The starting design is a nanobody directed at a peptidase M23 domain-containing protein from Leucobacter.

Target sequence, possibly a single domain: MLLSLVSRAGSVWSVGLEPGTPTLPPADSPYWLPPLGTPLEVSGPYRPPPTPYASGHRGIDLPAAPGELVHAPVGGVVSFVGQVADRHVLSVRVDSRTVVSFEPIEQADAALTEGAQVLPRQPLGIVAEGGHCLDECLHLGVRVDDEYVNPLRYFLGKPVLLPW

Starting nanobody: EVQLLESGGGEVQPGGSLRLSCAASGFTFSDYQMSWYRQAPGKQREWVSTISPEDTILYAESVKGRFTISRDNAKNTLYLQMSSLRAEDTAVYYCAKLTVRLRGGRYDRSTYWGQGTLVTVKP

The two are predicted to dock like this:
Amino acid sequence: MLLSLVSRAGSVWSVGLEPGTPTLPPADSPYWLPPLGTPLEVSGPYRPPPTPYASGHRGIDLPAAPGELVHAPVGGVVSFVGQVADRHVLSVRVDSRTVVSFEPIEQADAALTEGAQVLPRQPLGIVAEGGHCLDECLHLGVRVDDEYVNPLRYFLGKPVLLPW
Amino acid sequence: EVQLLESGGGEVQPGGSLRLSCAASGFTFSDYQMSWYRQAPGKQREWVSTISPEDTILYAESVKGRFTISRDNAKNTLYLQMSSLRAEDTAVYYCAKLTVRLRGGRYDRSTYWGQGTLVTVKP
Repeated sequence: MLLSLVSRAGSVWSVGLEPGTPTLPPADSPYWLPPLGTPLEVSGPYRPPPTPYASGHRGIDLPAAPGELVHAPVGGVVSFVGQVADRHVLSVRVDSRTVVSFEPIEQADAALTEGAQVLPRQPLGIVAEGGHCLDECLHLGVRVDDEYVNPLRYFLGKPVLLPW
Repeated sequence: EVQLLESGGGEVQPGGSLRLSCAASGFTFSDYQMSWYRQAPGKQREWVSTISPEDTILYAESVKGRFTISRDNAKNTLYLQMSSLRAEDTAVYYCAKLTVRLRGGRYDRSTYWGQGTLVTVKP
């Protein structure tokens, strides 16, 4: 654990951080926690397609490097783990209507199969290669009643919107 | 300056074992997650295993149960104990350090790689 390794109330989000780098809020926040151990940064904003088959962006892209740990932003149950086209995807069902998905992600614990319970801040895997991220991001999508929504509504604070 | 030096590669028979080492310097070793990657000829580099400073350990499915990652913070050394080796484990193995730091109001990500050590599992 970087500086934040040093007993930050048991935070695991500080892994890889240089000493003195700002850390995440406590896990008991009513909002979803940023999954990469830093305050939320957005390099690719949500831009829903104007029609179901038109181009668009059905989630947000978070700057990331392959090998970064991905943590659950909220508790739930794993609803999908597997390869989709050229990348691996992990999805967590948060409640009866809401699913959050991460790609590209390598699931690192065989126990994180469909039906496995996950807790907030729990490690889900690592950022992988593949998909549209080209080794520069992690894509985070949210569906409510099977329709994509802007994920930012689940996160508190001021996300850093990066040029795309 | 971050330096990572892998050693311990070589030729082995199928079912054999090797222990890889990565000597690290230029940073406070115990503060950072460390990883092993590998690259077979003609293939993309693939992740093998990660150990965090809190001893969270993750394995790729292809090596789980056969490989063991560990670290010795007193010696600044990362290890990969490989057993039950198969032909498909033949690759150059790399030690990696991922660093995330705040620079100019943005989080910057850098991965430092070692030179690699060749593991050959004879057919």

Numbering runs sequentially along each chain, not by an antibody scheme, and residues are the binder's unless marked as the target's. All structures are modelled, and every effect on binding is judged from the computed interface, not measured.

CDR3 makes most of the contacts. V100 forms backbone hydrogen bonds with target G16 and E18, Y107 lies against target T21, T38, P39 and E41, and R109 forms salt bridges with target E41 and E68. Elsewhere, Q33 in CDR1 bonds to the backbone of target G67, L58 in CDR2 rests on target L69 and A108, and framework W47 meets target E106 and I126. Each candidate is made from the best design so far, called the parent.

The first candidate, D55->Y in CDR2, comes out level with the parent in the prediction. Neither aspartate nor tyrosine holds a contact with the target, which probably explains why exchanging a charge for a ring matters so little. The parent stays.

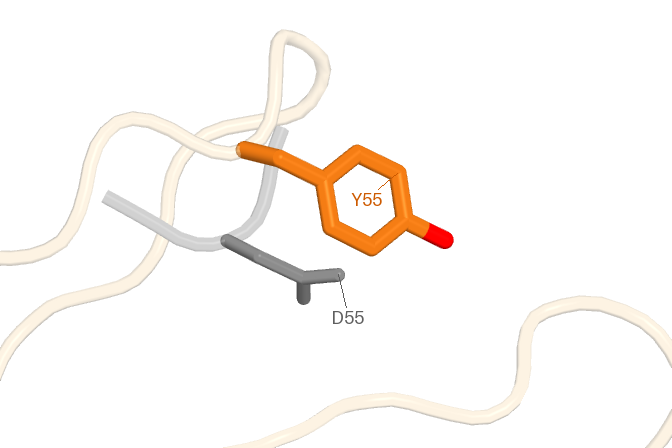
D55->Y, with the old side chain gray and the new one orange; target residues, blue in close-ups, are too distant to appear here. Here and below, any dashes link polar atoms that lie close in one sampled model; some don't hold up in repeat predictions, and the text doesn't count them.

Combining D55->Y and Y59->F in CDR2 with V100->I and D108->T in CDR3 is predicted to improve binding. Isoleucine keeps valine's backbone bonds and its packing against target L17 and E68, and now also reaches target V15 and T38. The other new side chains make no lasting contact. Fuller packing by the extra carbon is a plausible cause, but V100->I is not tested alone and cannot take the credit. All four mutations carry forward.

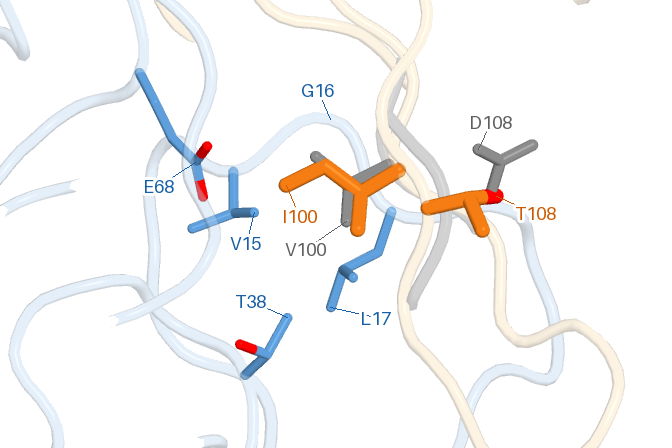
V100->I and D108->T, with target V15, G16, L17, T38 and E68.

T111->W, in CDR3, gives a poorer predicted binder. Threonine has no stable contact, and tryptophan only grazes target A65 and P66. Meanwhile, R109 replaces I100 in packing against target E68. In this setting, the bulky ring may disturb its neighbours without finding a seat of its own. The parent is kept.

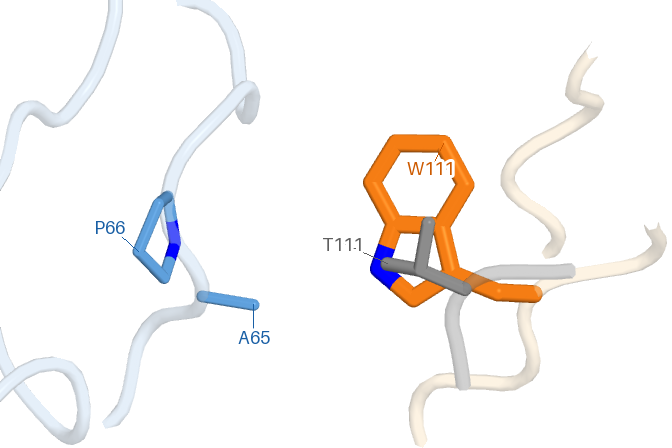
T111->W beside target A65 and P66.

F29->L, in CDR1, comes out ahead in the prediction and becomes the parent. Neither residue engages the target directly. However, Q33 gains a hydrogen bond to the backbone of target L69, while I100 loses its packing against target E68. Position 29 usually points into a nanobody's core, so the smaller side chain may let CDR1 settle differently.

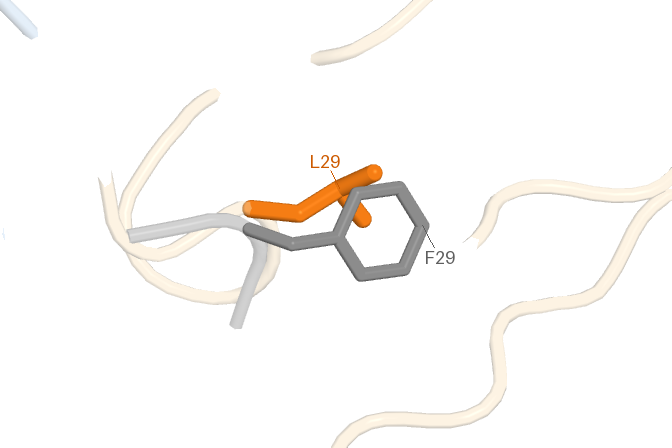
F29->L, with no target residue near enough to draw.

Y107->N, in CDR3, is predicted to impair binding severely. Tyrosine lies across target T38, P39 and E41. Asparagine keeps the backbone hydrogen bond to target E41 and adds hydrogen bonds to target T38 and E41, but no longer covers the proline. R109 also gains a salt bridge with target E41. These polar gains apparently cannot replace a broad aromatic face, and Y107 stays.

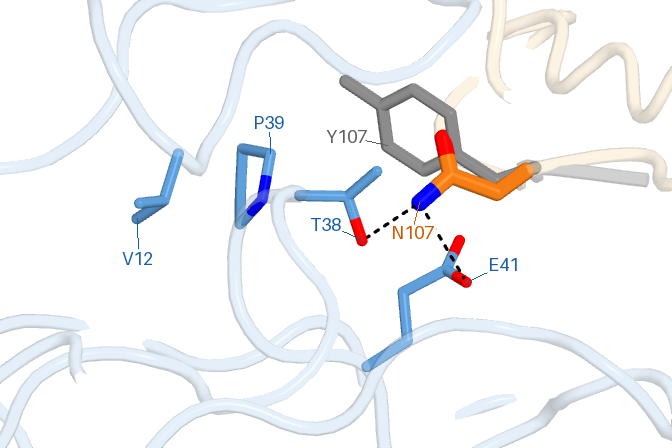
Y107->N, with target V12, T38, P39 and E41.

A candidate with D31->G in CDR1 and I100->N, G105->S and R106->N in CDR3 is far inferior by the score. The binder shifts on the target. Position 100 loses its backbone bond to target G16 and its packing against target L17 and T38, and position 31 leaves target P19. Positions 105 and 106 have little contact before or after. New contacts form around target G67 and L69, but Y107 slips off target T38 and P39. A polar residue in the hydrophobic seat at 100 is a likely contributor, though it is not isolated. The set is dropped.

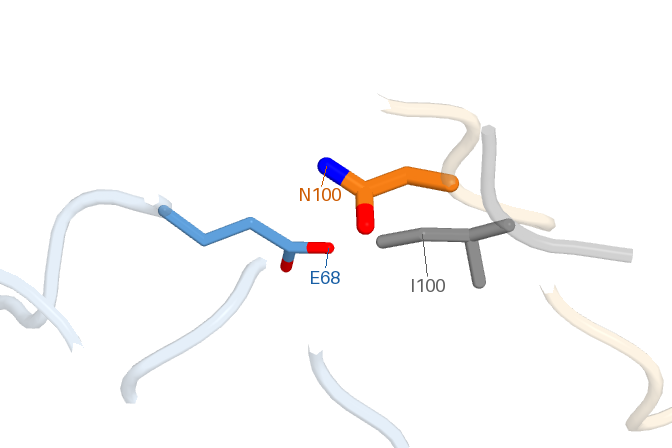
I100->N near target E68, with the old binder laid onto the new pose.

L58->D, in CDR2, is predicted to diminish binding greatly. Leucine sits against target L69, A108 and G125, whereas the aspartate variant cannot be placed reliably. Burying a carboxylate on this nonpolar patch would strip away its water with little in return, which may explain the loss. L58 is retained.

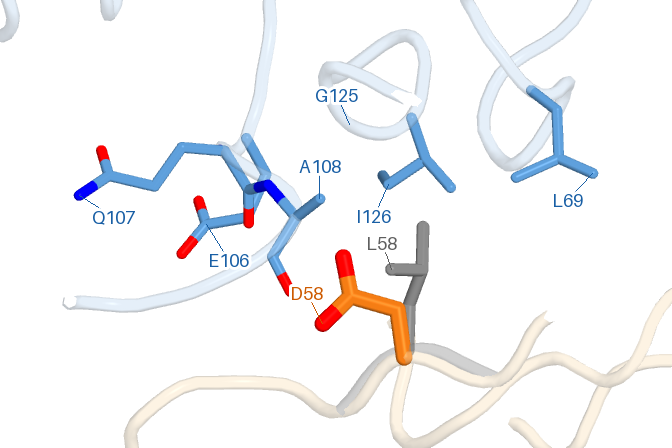
L58->D laid onto the parent's pose, with target residues including L69, A108, G125 and I126.

T111->W, now on the parent containing L29, is predicted to boost binding. Where threonine has no lasting contact, tryptophan hydrogen-bonds to the backbone of target P66 and lies against target G67. T50 also comes to rest on target L69. Only F29->L separates this candidate from the earlier tryptophan candidate, so that mutation seems to adjust the fit enough for the indole to use both its ring and its NH. W111 joins the parent.

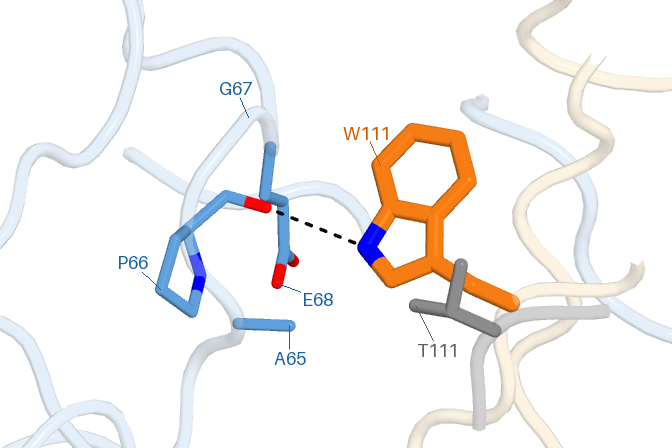
T111->W, with target A65, P66, G67 and E68.

Together, Y32->I, P53->A, L98->F and Y107->D, spread across the three CDRs, fall far behind in the prediction. In the parent, Y32 meets target G16, P53 meets target S14, L98 meets target E68, and Y107 covers the patch around target P39. The candidate has no dependable pose and is set aside. Aspartate at 107 would remove the ring and put like charge beside target E41, although the other mutations may contribute.

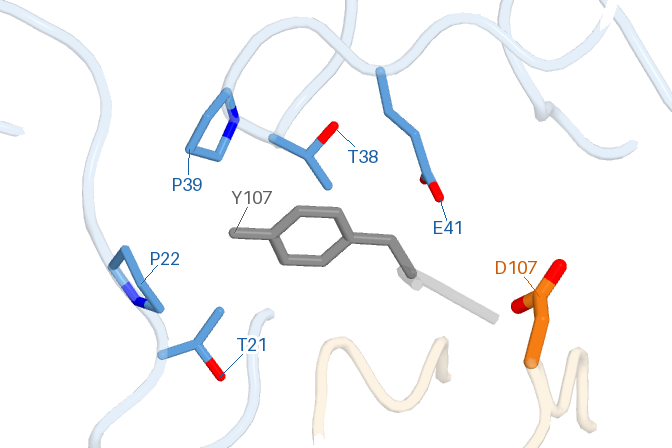
Y107->D laid onto the parent's pose, with target T21, P22, T38, P39 and E41.

E54->Q, in CDR2, makes a much poorer predicted binder. Glutamate lies along target W13 and S14 and hydrogen-bonds to the latter's backbone. Glutamine merely brushes target V12 through S14. Since the two are nearly the same size, the carboxylate, a stronger hydrogen-bond acceptor, seems to matter. E54 stays.

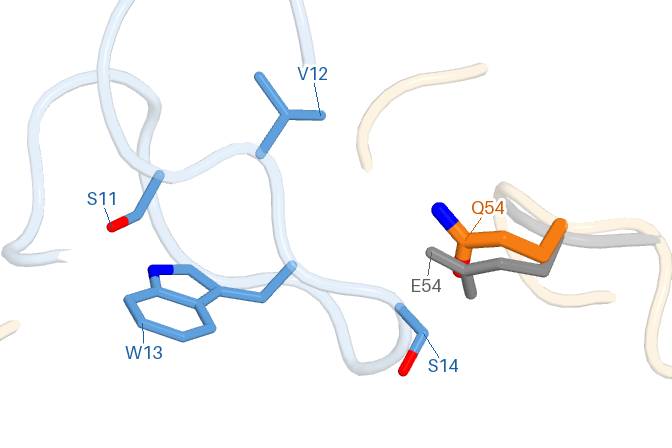
E54->Q, with target S11, V12, W13 and S14.

Y32->F, in CDR1, leaves predicted binding about the same. Tyrosine rests against target G16, while phenylalanine holds no persistent contact. Both the hydroxyl and that contact appear dispensable, but the parent is unchanged.

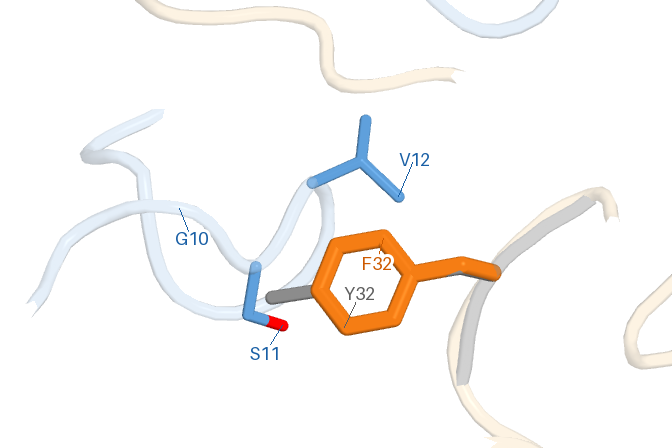
Y32->F near target G10, S11 and V12, with the old binder laid onto the new pose.

By the score, E54->D is far inferior to the parent. Aspartate loses the packing against target W13 and S14 and the backbone bond, and only skims target V12. New contacts with target E18, packing from Y32 and a salt bridge from R101, do not compensate. Read alongside E54->Q, this suggests that the site needs glutamate's reach as well as its charge. The mutation is discarded.

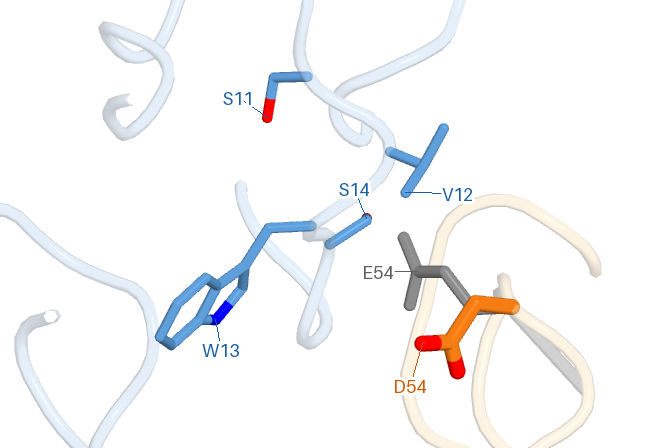
E54->D, with target S11, V12, W13 and S14.

Q33->T in CDR1, with L98->S, I100->L and R106->N in CDR3, is predicted to impair binding heavily. In the parent, Q33 bonds to the backbone of target G67 and L69, L98 leans on target E68, and I100 fits against target L17 and T38, while R106 is peripheral. No reliable arrangement emerges for the candidate. Threonine and serine may be too short to reach, and leucine may fit differently, but these effects cannot be separated. None is kept.

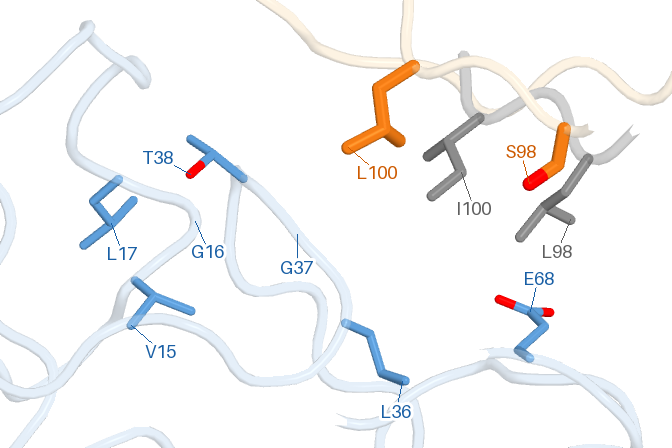
I100->L and L98->S, with target residues including G16, L17, T38 and E68.

The combination of D31->R, T56->V, L102->Y and Y107->D, involving all three CDRs, comes out far behind in the prediction. The parent's D31 is marginal, but T56 rests on target P123, L102 on target P22, and Y107 on the surface around target P39. The candidate's placement is too uncertain to read new contacts. The result again fits a need for tyrosine at 107, without isolating it, and the parent stands.

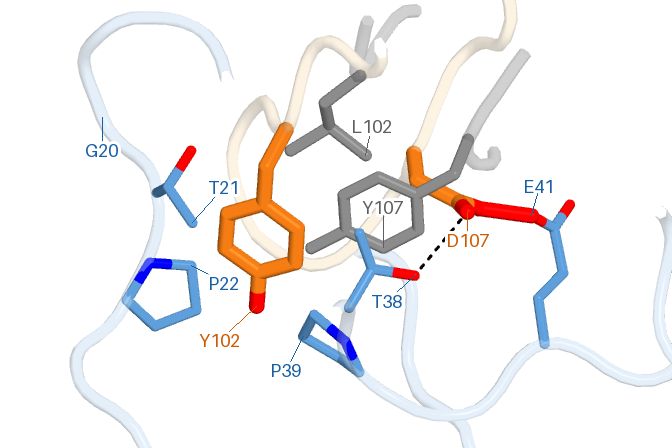
Y107->D and L102->Y, with target G20, T21, P22, T38, P39 and E41.

I100->L on its own is predicted to diminish binding sharply. Leucine still touches target L17, but loses target T38 and the backbone bonds to target G16 and E18. Y32 and K97 pick up contacts with target E18 without making good the loss. Valine and isoleucine both branch at the beta carbon, which favors an extended backbone and may sustain the pairing that leucine and asparagine lack here. I100 remains.

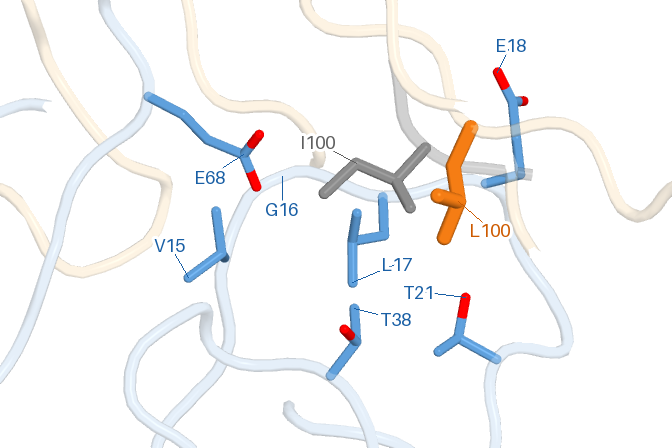
I100->L, with target V15 through E18, T21, T38 and E68.

With D31->L in CDR1, T56->L in CDR2, and T99->H and R109->H in CDR3, the nanobody is a far poorer predicted binder. D31 offers little contact to lose, but T56 meets target P123 and T99 meets target E18. R109 stretches along target P63 to A65, bonds to that proline's backbone and forms a salt bridge with target E68. Histidine, shorter and mostly neutral, is unlikely to do the same. With no trustworthy pose and several mutations, the cause stays uncertain. The candidate is dropped.

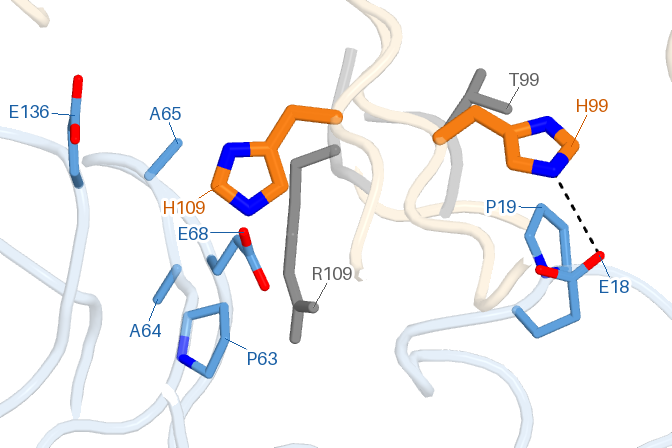
R109->H and T99->H, with target residues including E18, P63, A64, A65 and E68.

The best design overall carries F29->L, D55->Y, Y59->F, V100->I, D108->T and T111->W. It is a far better predicted binder than the start, and its interface is modelled with confidence.

Final nanobody: EVQLLESGGGEVQPGGSLRLSCAASGFTLSDYQMSWYRQAPGKQREWVSTISPEYTILFAESVKGRFTISRDNAKNTLYLQMSSLRAEDTAVYYCAKLTIRLRGGRYTRSWYWGQGTLVTVKP

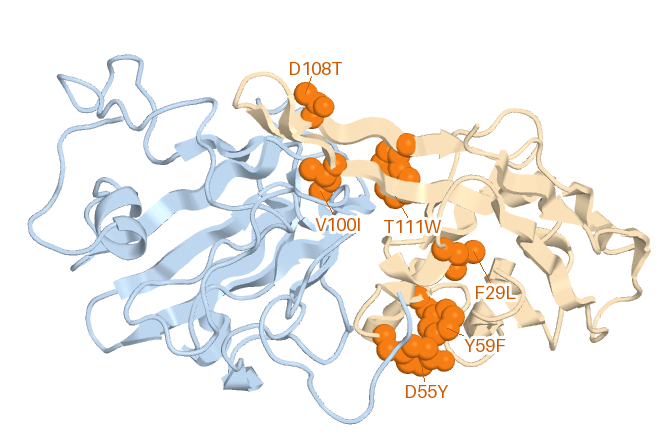
The final complex, with the target pale blue, the binder pale orange and side chains that differ from the start as orange spheres.

Against this target, the predictions favor hydrogen bonds to exposed backbone, supported by closely fitted packing. In CDR3, that means a beta-branched hydrophobic residue at 100 beside target G16 to E18, and tyrosine at 107 over target T38 and P39. Tryptophan at 111 is favored beside target P66 and G67 when leucine occupies position 29. In CDR2, the preference is for glutamate at 54 to reach target S14, and leucine at 58 on the nonpolar patch around target L69. The long polar side chains of Q33 and R109 also look worth keeping, though they are changed only in combinations. Tyrosine at 55 and phenylalanine at 32 make little difference. The predictions disfavor aspartate at 58, small polar or acidic residues at 107, and even conservative swaps that alter length or charge at 54 or branching at 100.